Variants of a minibinder against a ubiquinone-binding protein

The target was a ubiquinone-binding protein from Gammaproteobacteria.

Target sequence: MAVIERSALVLHSARQMFDLVNDVIHYPSFLPWCDGVEIHSQSEEEVVASLNINKGGVKQRFTTCNQLIEGHRIEMRLVDGPFSSLSGAWGFKALNETACKVSLDLHFEVSGSLTNIAVGKVFQQVANAMVDAFVKRAGEVYGA

Starting binder: SEEERRRKLKEAKEYLDRFIEHAKRVVPDPVEREELIAIAQLLFIFIGDNYDYFIEIIREAREAESQ

Predicted complex (target, then binder):
């Protein structure tokens, strides 16, 4: 099992960043590779949603089950998509009332046709892009 | 330049399409095939704007396959 991580220190509260990341229906408005979201079920503790990804005509669809620890953590597992073992977690650790550490961890296993090193480079870029996009979006939504 | 970036992204897309067609013909296990195609697609989506890095990673993946 390989582990990929990315984190950032932000001048926004843990609650603000949790709410931003959990607001999946708005992903298409600011993630250029996301052209749609379908919410299959949603409660205070769980969100099941599909993300439609499209860049340059290259399309992919992922369905995740997200377990929510309100204001602190979002644990994700892939329940429909091209990988049999892909999961991750967002963490939102308060530094004070107006700042937090946002983190994303990804965990994957792949069958034998690719090396974990090459796959790890791809997933590291996914993690970097996700964290960087939400940090940028927080400035747009909550104020610079 | 923006035109050069778009041209290189188009070249990466063409390479991706040929890679996918090849994988469909030569990788018999459907689980391995789908996974390989998905990784190549993610590589294009998140790295395809950086053509040199895209090519570097896909060459590494091809070398691993031939072993």
């Amino acid at each position: 099992m390989a582990v990929i991580e990315r984190s950032a220190l932000v001048l926004h509260s843990a609650r603000q960043m949790f709410d931003l990341v959990n607001d999946v229906i708005h992903y298409p408005s600011f993630l250029p590779w996301c052209d749609g979201v379908e919410i299959h079920s949603q409660s205070e503790e769980e969100v099941v949603a599909s993300l439609n990804i499209n860049k340059g005509g290259v399309k992919q669809r992922f369905t995740t089950c997200n377990q929510l620890i309100e204001g602190h953590r979002i644990e994700m597992r892939l329940v429909d998509g091209p990988f049999s073992s892909l999961s991750g977690a967002w963490g939102f650790k308060a530094l004070n009332e107006t700042a937090c550490k946002v983190s994303l961890d990804l965990h994957f296993e792949v069958s034998g046709s690719l090396t974990n090193i090459a796959v790890g480079k791809v997933f590291q870029q996914v993690a970097n892009a996700m964290v960087d996009a939400f940090v940028k979006r927080a400035g747009e939504v909550y104020g610079a | 330049s923006e035109e050069e970036r778009r041209r290189k992204l188009k070249e990466a897309k063409e390479y991706l399409d040929r890679f996918i067609e090849h994988a469909k013909r030569v990788v018999p296990d459907p689980v391995e095939r789908e996974e390989l195609i998905a990784i190549a697609q993610l590589l294009f989506i998140f790295i395809g704007d950086n053509y040199d890095y895209f090519i570097e990673i896909i060459r590494e993946a091809r070398e691993a396959e031939s072993q």

All structures and binding outcomes described here were predicted by computation, and none was measured.

The first mutant changed binder alanine 38 to glutamate and phenylalanine 46 to valine, both in the second helix. Ala38 had rested on target Pro82 and Phe83, and Phe46 on target Trp33, Val126 and Ala129. The mutant's predicted affinity decreased, and the starting binder remained the template for further changes. Glu38 gained a backbone hydrogen bond with target Gln60 but lost Phe83, while Val46 reached only Val126. Either loss of aromatic packing could have been responsible.

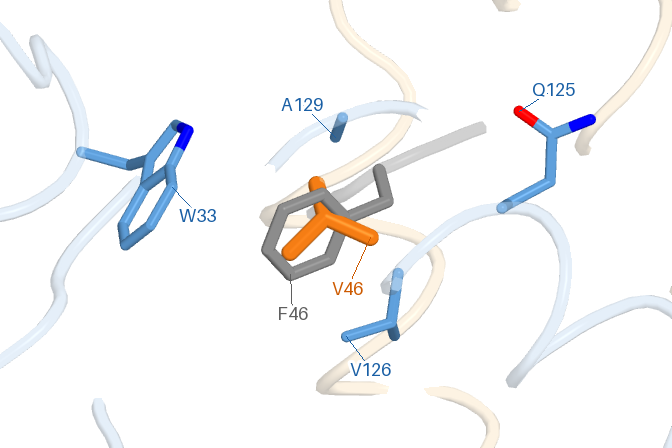
Phenylalanine 46 to valine, with the old side chain gray, the new one orange, and target Trp33, Val126 and Ala129 blue. Here and below, any dashes link polar atoms that lie close in one sampled model; the text follows the consensus of the predictions, so the two can differ.

Phenylalanine 46 to tyrosine added a hydroxyl to the ring facing target Trp33, Val126 and Ala129. Following this change, the modelled complex showed severely impaired binding, and the template was kept. The binder could not be placed reliably, perhaps because this nonpolar site offered the hydroxyl neither room nor a partner.

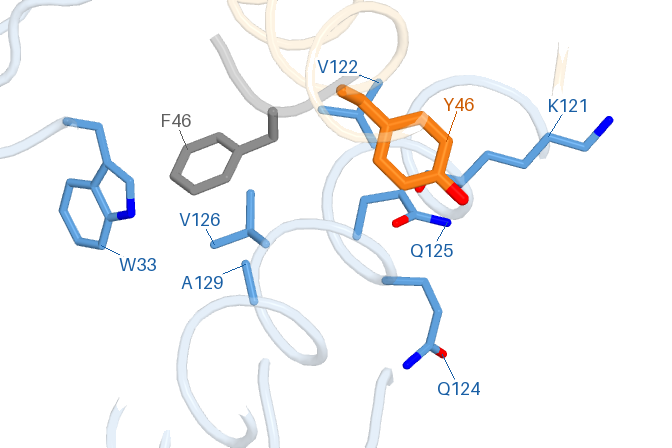
Phenylalanine 46 to tyrosine, laid onto the template's pose beside target Trp33, Val126 and Ala129.

Alanine 61 to methionine altered a third-helix residue with no consistent target contact. Predicted engagement of the target intensified, and this mutant became the template. Met61 grazed target Ala118, suggesting that the longer side chain reached nonpolar surface that alanine could not.

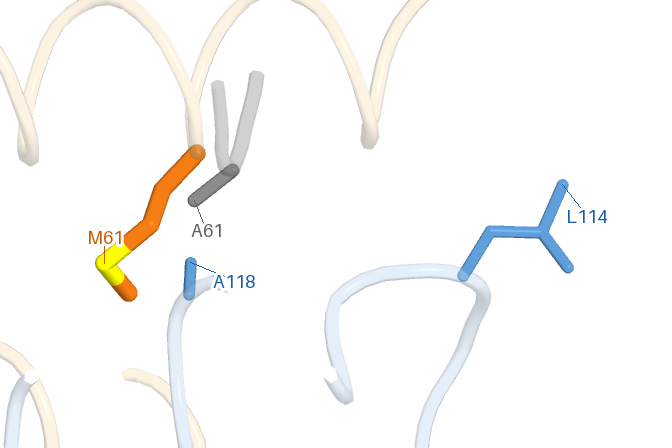
Alanine 61 to methionine, near target Leu114 and Ala118.

In the first helix, leucine 9 to tyrosine replaced another residue lacking a regular partner on the target. Computed binding rose, and the change was carried forward. Tyr9 brushed target Gly56, and binder Phe46 gained contact with target Ile53. The benefit may have been partly indirect, since the tyrosine's own contact was so light.

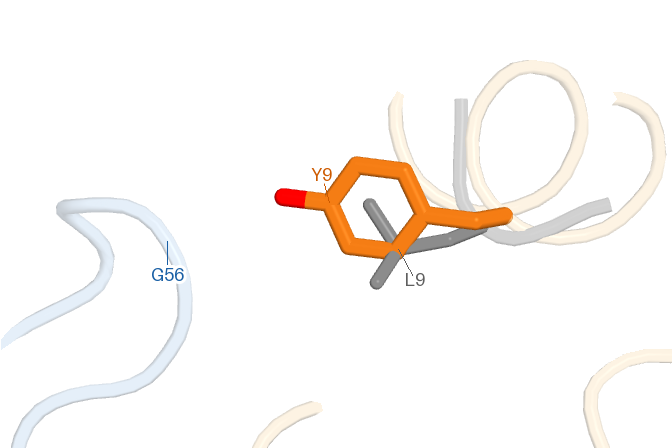
Leucine 9 to tyrosine, near target Gly56.

The next mutant combined isoleucine 39 to methionine with isoleucine 45 to alanine in the second helix. Ile39 had met target Phe83, Val119 and Val122, and Ile45 target Trp33, Ile53, Lys55 and Val58. For this mutant, predicted affinity held steady, and the template stood. Met39 kept the same partners, whereas Ala45 lost Val58 and only skimmed the rest. Methionine, or a new contact between binder Leu42 and target Val126, may have compensated.

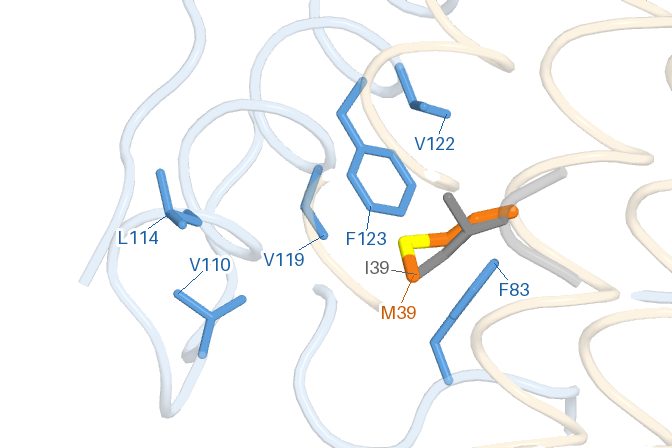
Isoleucine 39 to methionine, among target Phe83, Val119 and Val122.

Phenylalanine 46 to aspartate replaced a ring that now lay against target Trp33, Ile53, Val126, Ala129 and Met130, in a residue sharing a backbone hydrogen bond with target Gln125. The mutant's expected affinity decreased sharply, and it was set aside. No dependable arrangement of the complex emerged, probably because burying a carboxylate among nonpolar groups is costly.

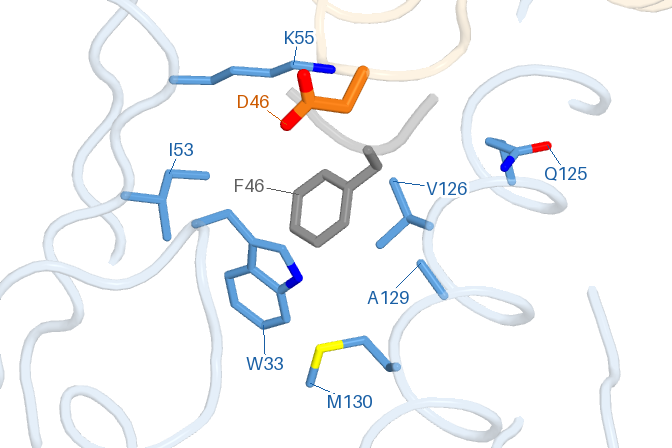
Phenylalanine 46 to aspartate, laid onto the template's pose among target Trp33, Ile53, Val126 and Met130.

Phenylalanine 46 to arginine, in the same hydrophobic pocket, was paired with glutamate 65 to methionine, at a third-helix position just within reach of target Leu114. Following these changes, the complex showed greatly impaired predicted binding, and neither was kept. The binder's position was uncertain. A charge at position 46 was the likelier cause, although Met65 was not tested alone.

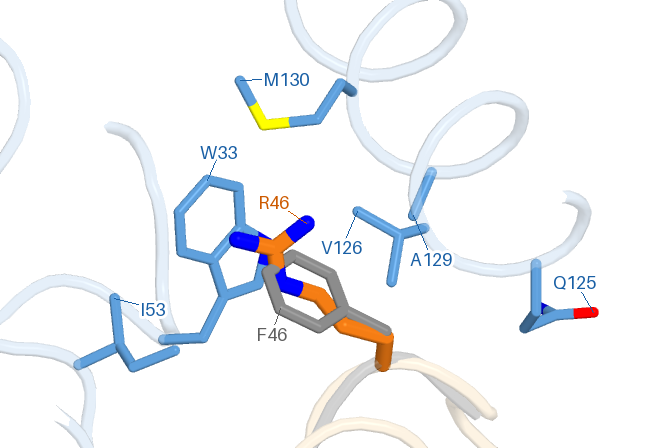
Phenylalanine 46 to arginine, superimposed on the template's pose with target Trp33, Ile53 and Val126.

Glycine 48 to tryptophan changed the loop after the second helix, where the glycine backbone had hydrogen-bonded to target Lys55. Modelled engagement waned drastically, leaving the template in place. No trustworthy bound orientation was found. The loop may have needed backbone angles that glycine adopts most easily, or lacked space for an indole.

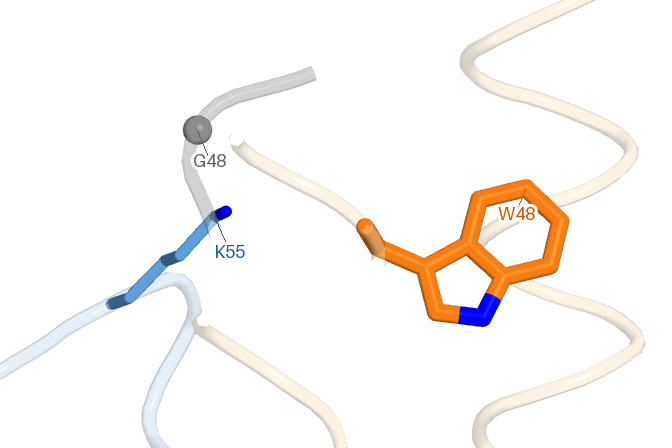
Glycine 48 to tryptophan, laid onto the template's pose beside target Lys55.

Phenylalanine 46 to serine and isoleucine 47 to glutamine replaced the binder's pocket residue and its neighbor, which had leaned on target Gln125. Given these changes, predicted binding dropped steeply, and both were discarded. The binder sat differently, with both new residues only grazing Gln125. Losing hydrophobic anchorage plausibly allowed the shift, but the two effects could not be separated.

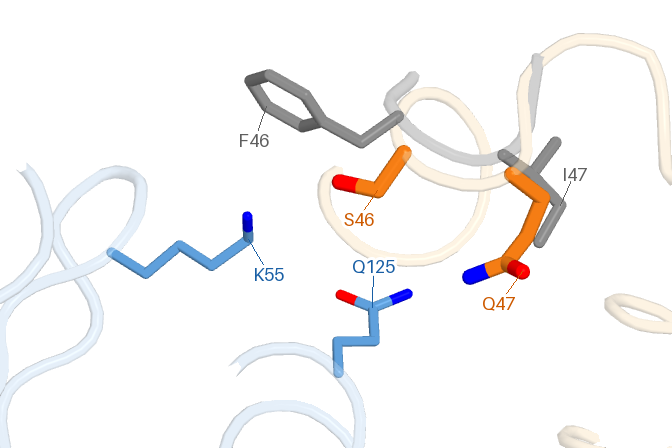
Phenylalanine 46 to serine and isoleucine 47 to glutamine, with the old binder laid onto the new pose near target Lys55 and Gln125.

Leucine 36 to threonine and leucine 43 to alanine shortened two second-helix side chains. Leu36 had touched target Leu114, and Leu43 target Val122 and Gln125. For this mutant, computed affinity improved, and both changes entered the template. Thr36 retained Leu114 and Ala43 retained Val122, while binder Glu34 gained target Pro82 and binder Phe46 lost target Met130. Smaller side chains may have let the helix settle more comfortably, though neither change could be credited alone.

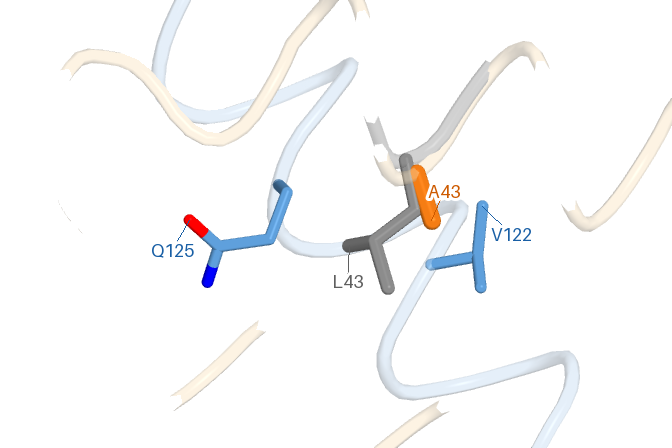
Leucine 43 to alanine, beside target Val122 and Gln125.

Arginine 6 to glutamate, at a first-helix position without steady contact, accompanied isoleucine 47 to valine, opposite target Gln125. The mutant's predicted affinity was maintained, and the template was retained. Val47 still met Gln125, so the shorter branched side chain apparently sufficed, and Glu6 found no lasting partner.

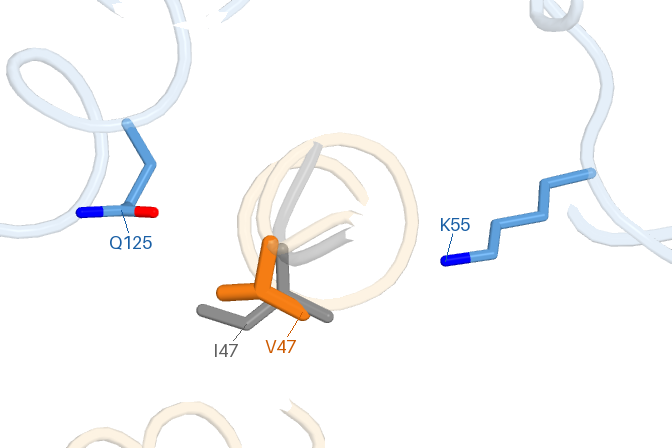
Isoleucine 47 to valine, near target Lys55 and Gln125.

Tyrosine 9 to phenylalanine came with isoleucine 39 to valine. Tyr9 had brushed target Gly56, and Ile39 had covered target Phe83, Val119 and Val122. Following these changes, modelled binding was essentially unchanged, and neither was adopted. Phe9 lay against target Lys55 and Gly56, and Val39 kept its partners. Lys55 exchanged hydrogen bonds with the backbone of binder Phe44 and Gly48 for one with Ile45 and a salt bridge with Asp49, possibly an even trade.

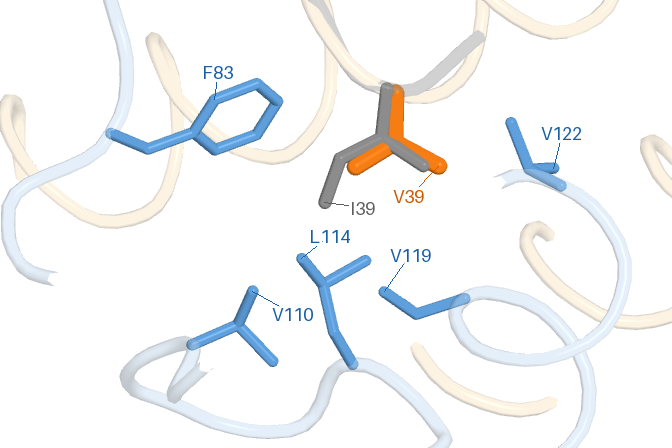
Isoleucine 39 to valine, among target Phe83, Val119 and Val122.

Glutamine 41 to tyrosine replaced a second-helix residue that touched target Val58 and hydrogen-bonded to target Gln60. Predicted engagement persisted at about the same level, and the template stayed. Tyr41 packed against both residues without that bond, and binder Tyr53 reached target Lys121, so added packing may have offset the loss.

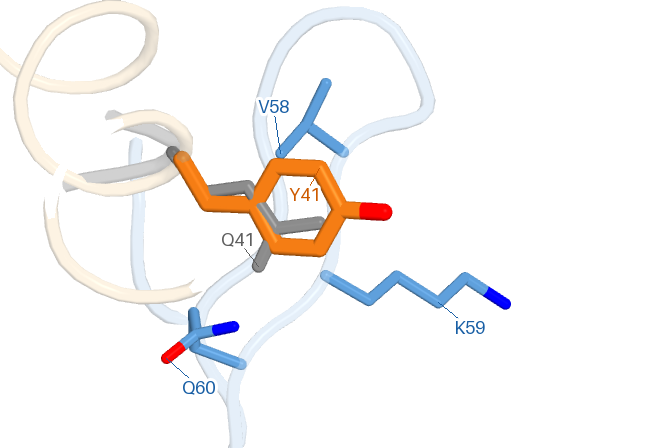
Glutamine 41 to tyrosine, beside target Val58 and Gln60.

Glutamine 41 to asparagine shortened the same amide side chain facing target Val58 and Gln60. Computed binding stayed level, and glutamine was kept. Asn41 touched both residues but also lacked the hydrogen bond, which therefore seemed dispensable.

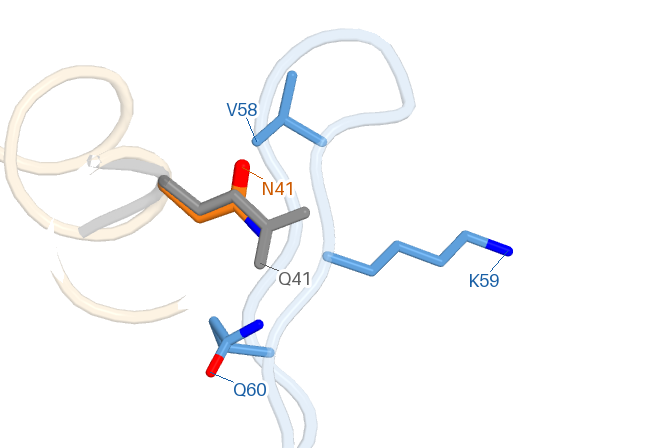
Glutamine 41 to asparagine, beside target Val58 and Gln60.

Glutamate 56 to aspartate altered a third-helix residue with no persistent target contact. For this mutant, expected affinity held steady, and the template was unaltered. Asp56 likewise made no stable contact and preserved the charge, which probably explained the indifference.

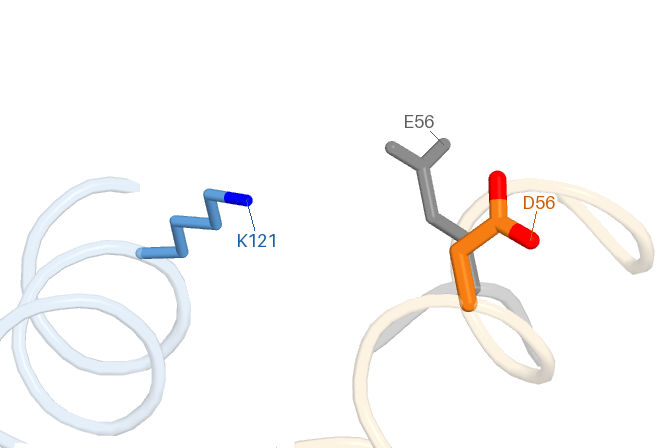
Glutamate 56 to aspartate, with target Lys121.

Phenylalanine 46 to leucine put an aliphatic group where the ring had met target Trp33, Ile53, Val126 and Ala129. The mutant's predicted affinity decreased, and phenylalanine stayed. Leu46 held Trp33 and Val126 but lost Ile53 and Ala129, suggesting that it suited the pocket's chemistry without filling it.

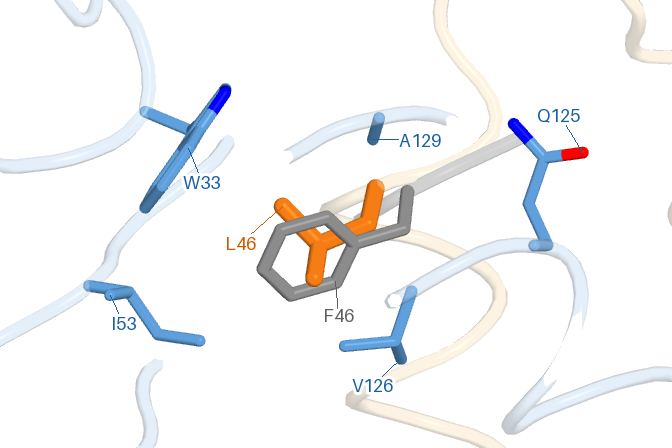
Phenylalanine 46 to leucine, among target Trp33, Ile53, Val126 and Ala129.

Glutamate 34 to alanine trimmed a second-helix residue lying against target Pro82. Following this change, the modelled complex showed much the same binding, and the template was kept. Ala34 scarcely reached Pro82, implying that this contact contributed little.

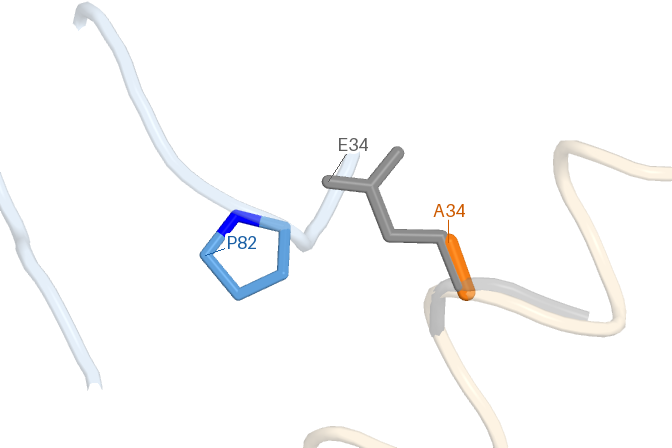
Glutamate 34 to alanine, beside target Pro82.

Glutamate 35 to tyrosine replaced a second-helix residue that rested on target Phe83 and hydrogen-bonded to target Ser84 and Ser111. Predicted engagement persisted largely unchanged, and the change was not adopted. Tyr35 lay against target Phe83, Ser111 and Leu114 and hydrogen-bonded to the backbone of target Glu109, apparently making up for the lost polar network.

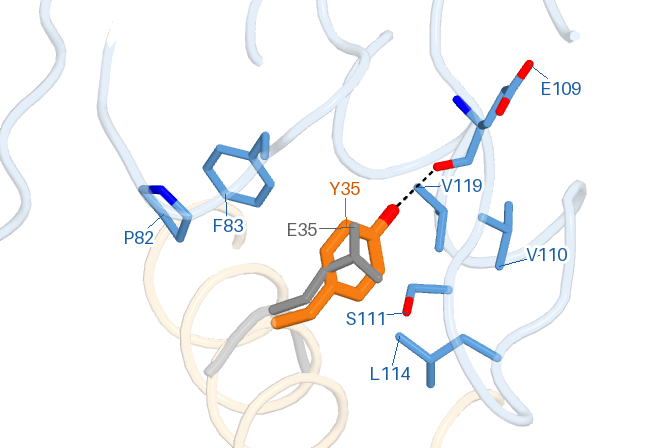
Glutamate 35 to tyrosine, among target Phe83, Glu109, Ser111 and Leu114.

The best design carried leucine 9 to tyrosine, leucine 36 to threonine, leucine 43 to alanine and alanine 61 to methionine. It was predicted to bind far better than the starting binder, with a confidently modelled interface.

Final sequence: SEEERRRKYKEAKEYLDRFIEHAKRVVPDPVEREETIAIAQLAFIFIGDNYDYFIEIIREMREAESQ

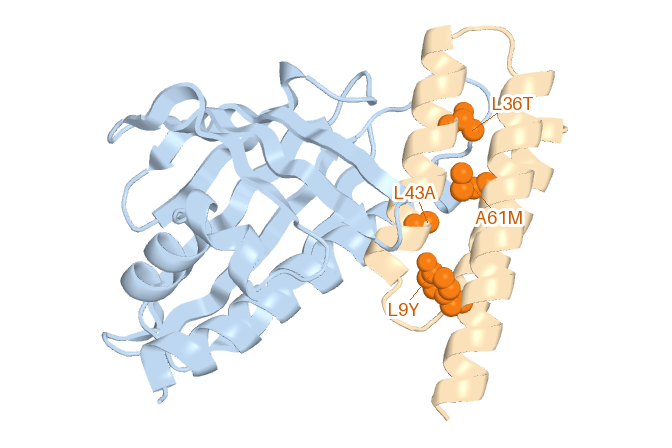
The final complex, with the target pale blue, the binder pale orange and the changed side chains as orange spheres.

The predictions favored a largely hydrophobic second helix, with binder Ala38, Ile39 and Leu42 gathered around target Phe83, and Phe46 set among target Trp33, Ile53, Val126 and Ala129. Phenylalanine surpassed every alternative tried at position 46: mutants with smaller nonpolar residues fared worse, and those with polar or charged ones, even tyrosine, far worse. The predictions also favored glycine over bulky tryptophan at binder position 48, beside target Lys55, the smaller pair Thr36 and Ala43 along the helix, and the longer Tyr9 and Met61 at the edges, near target Gly56 and Leu114 respectively. Binder positions 34, 35, 41 and 56 tolerated the replacements tried, as did 39, 45 and 47 in paired changes that kept them nonpolar.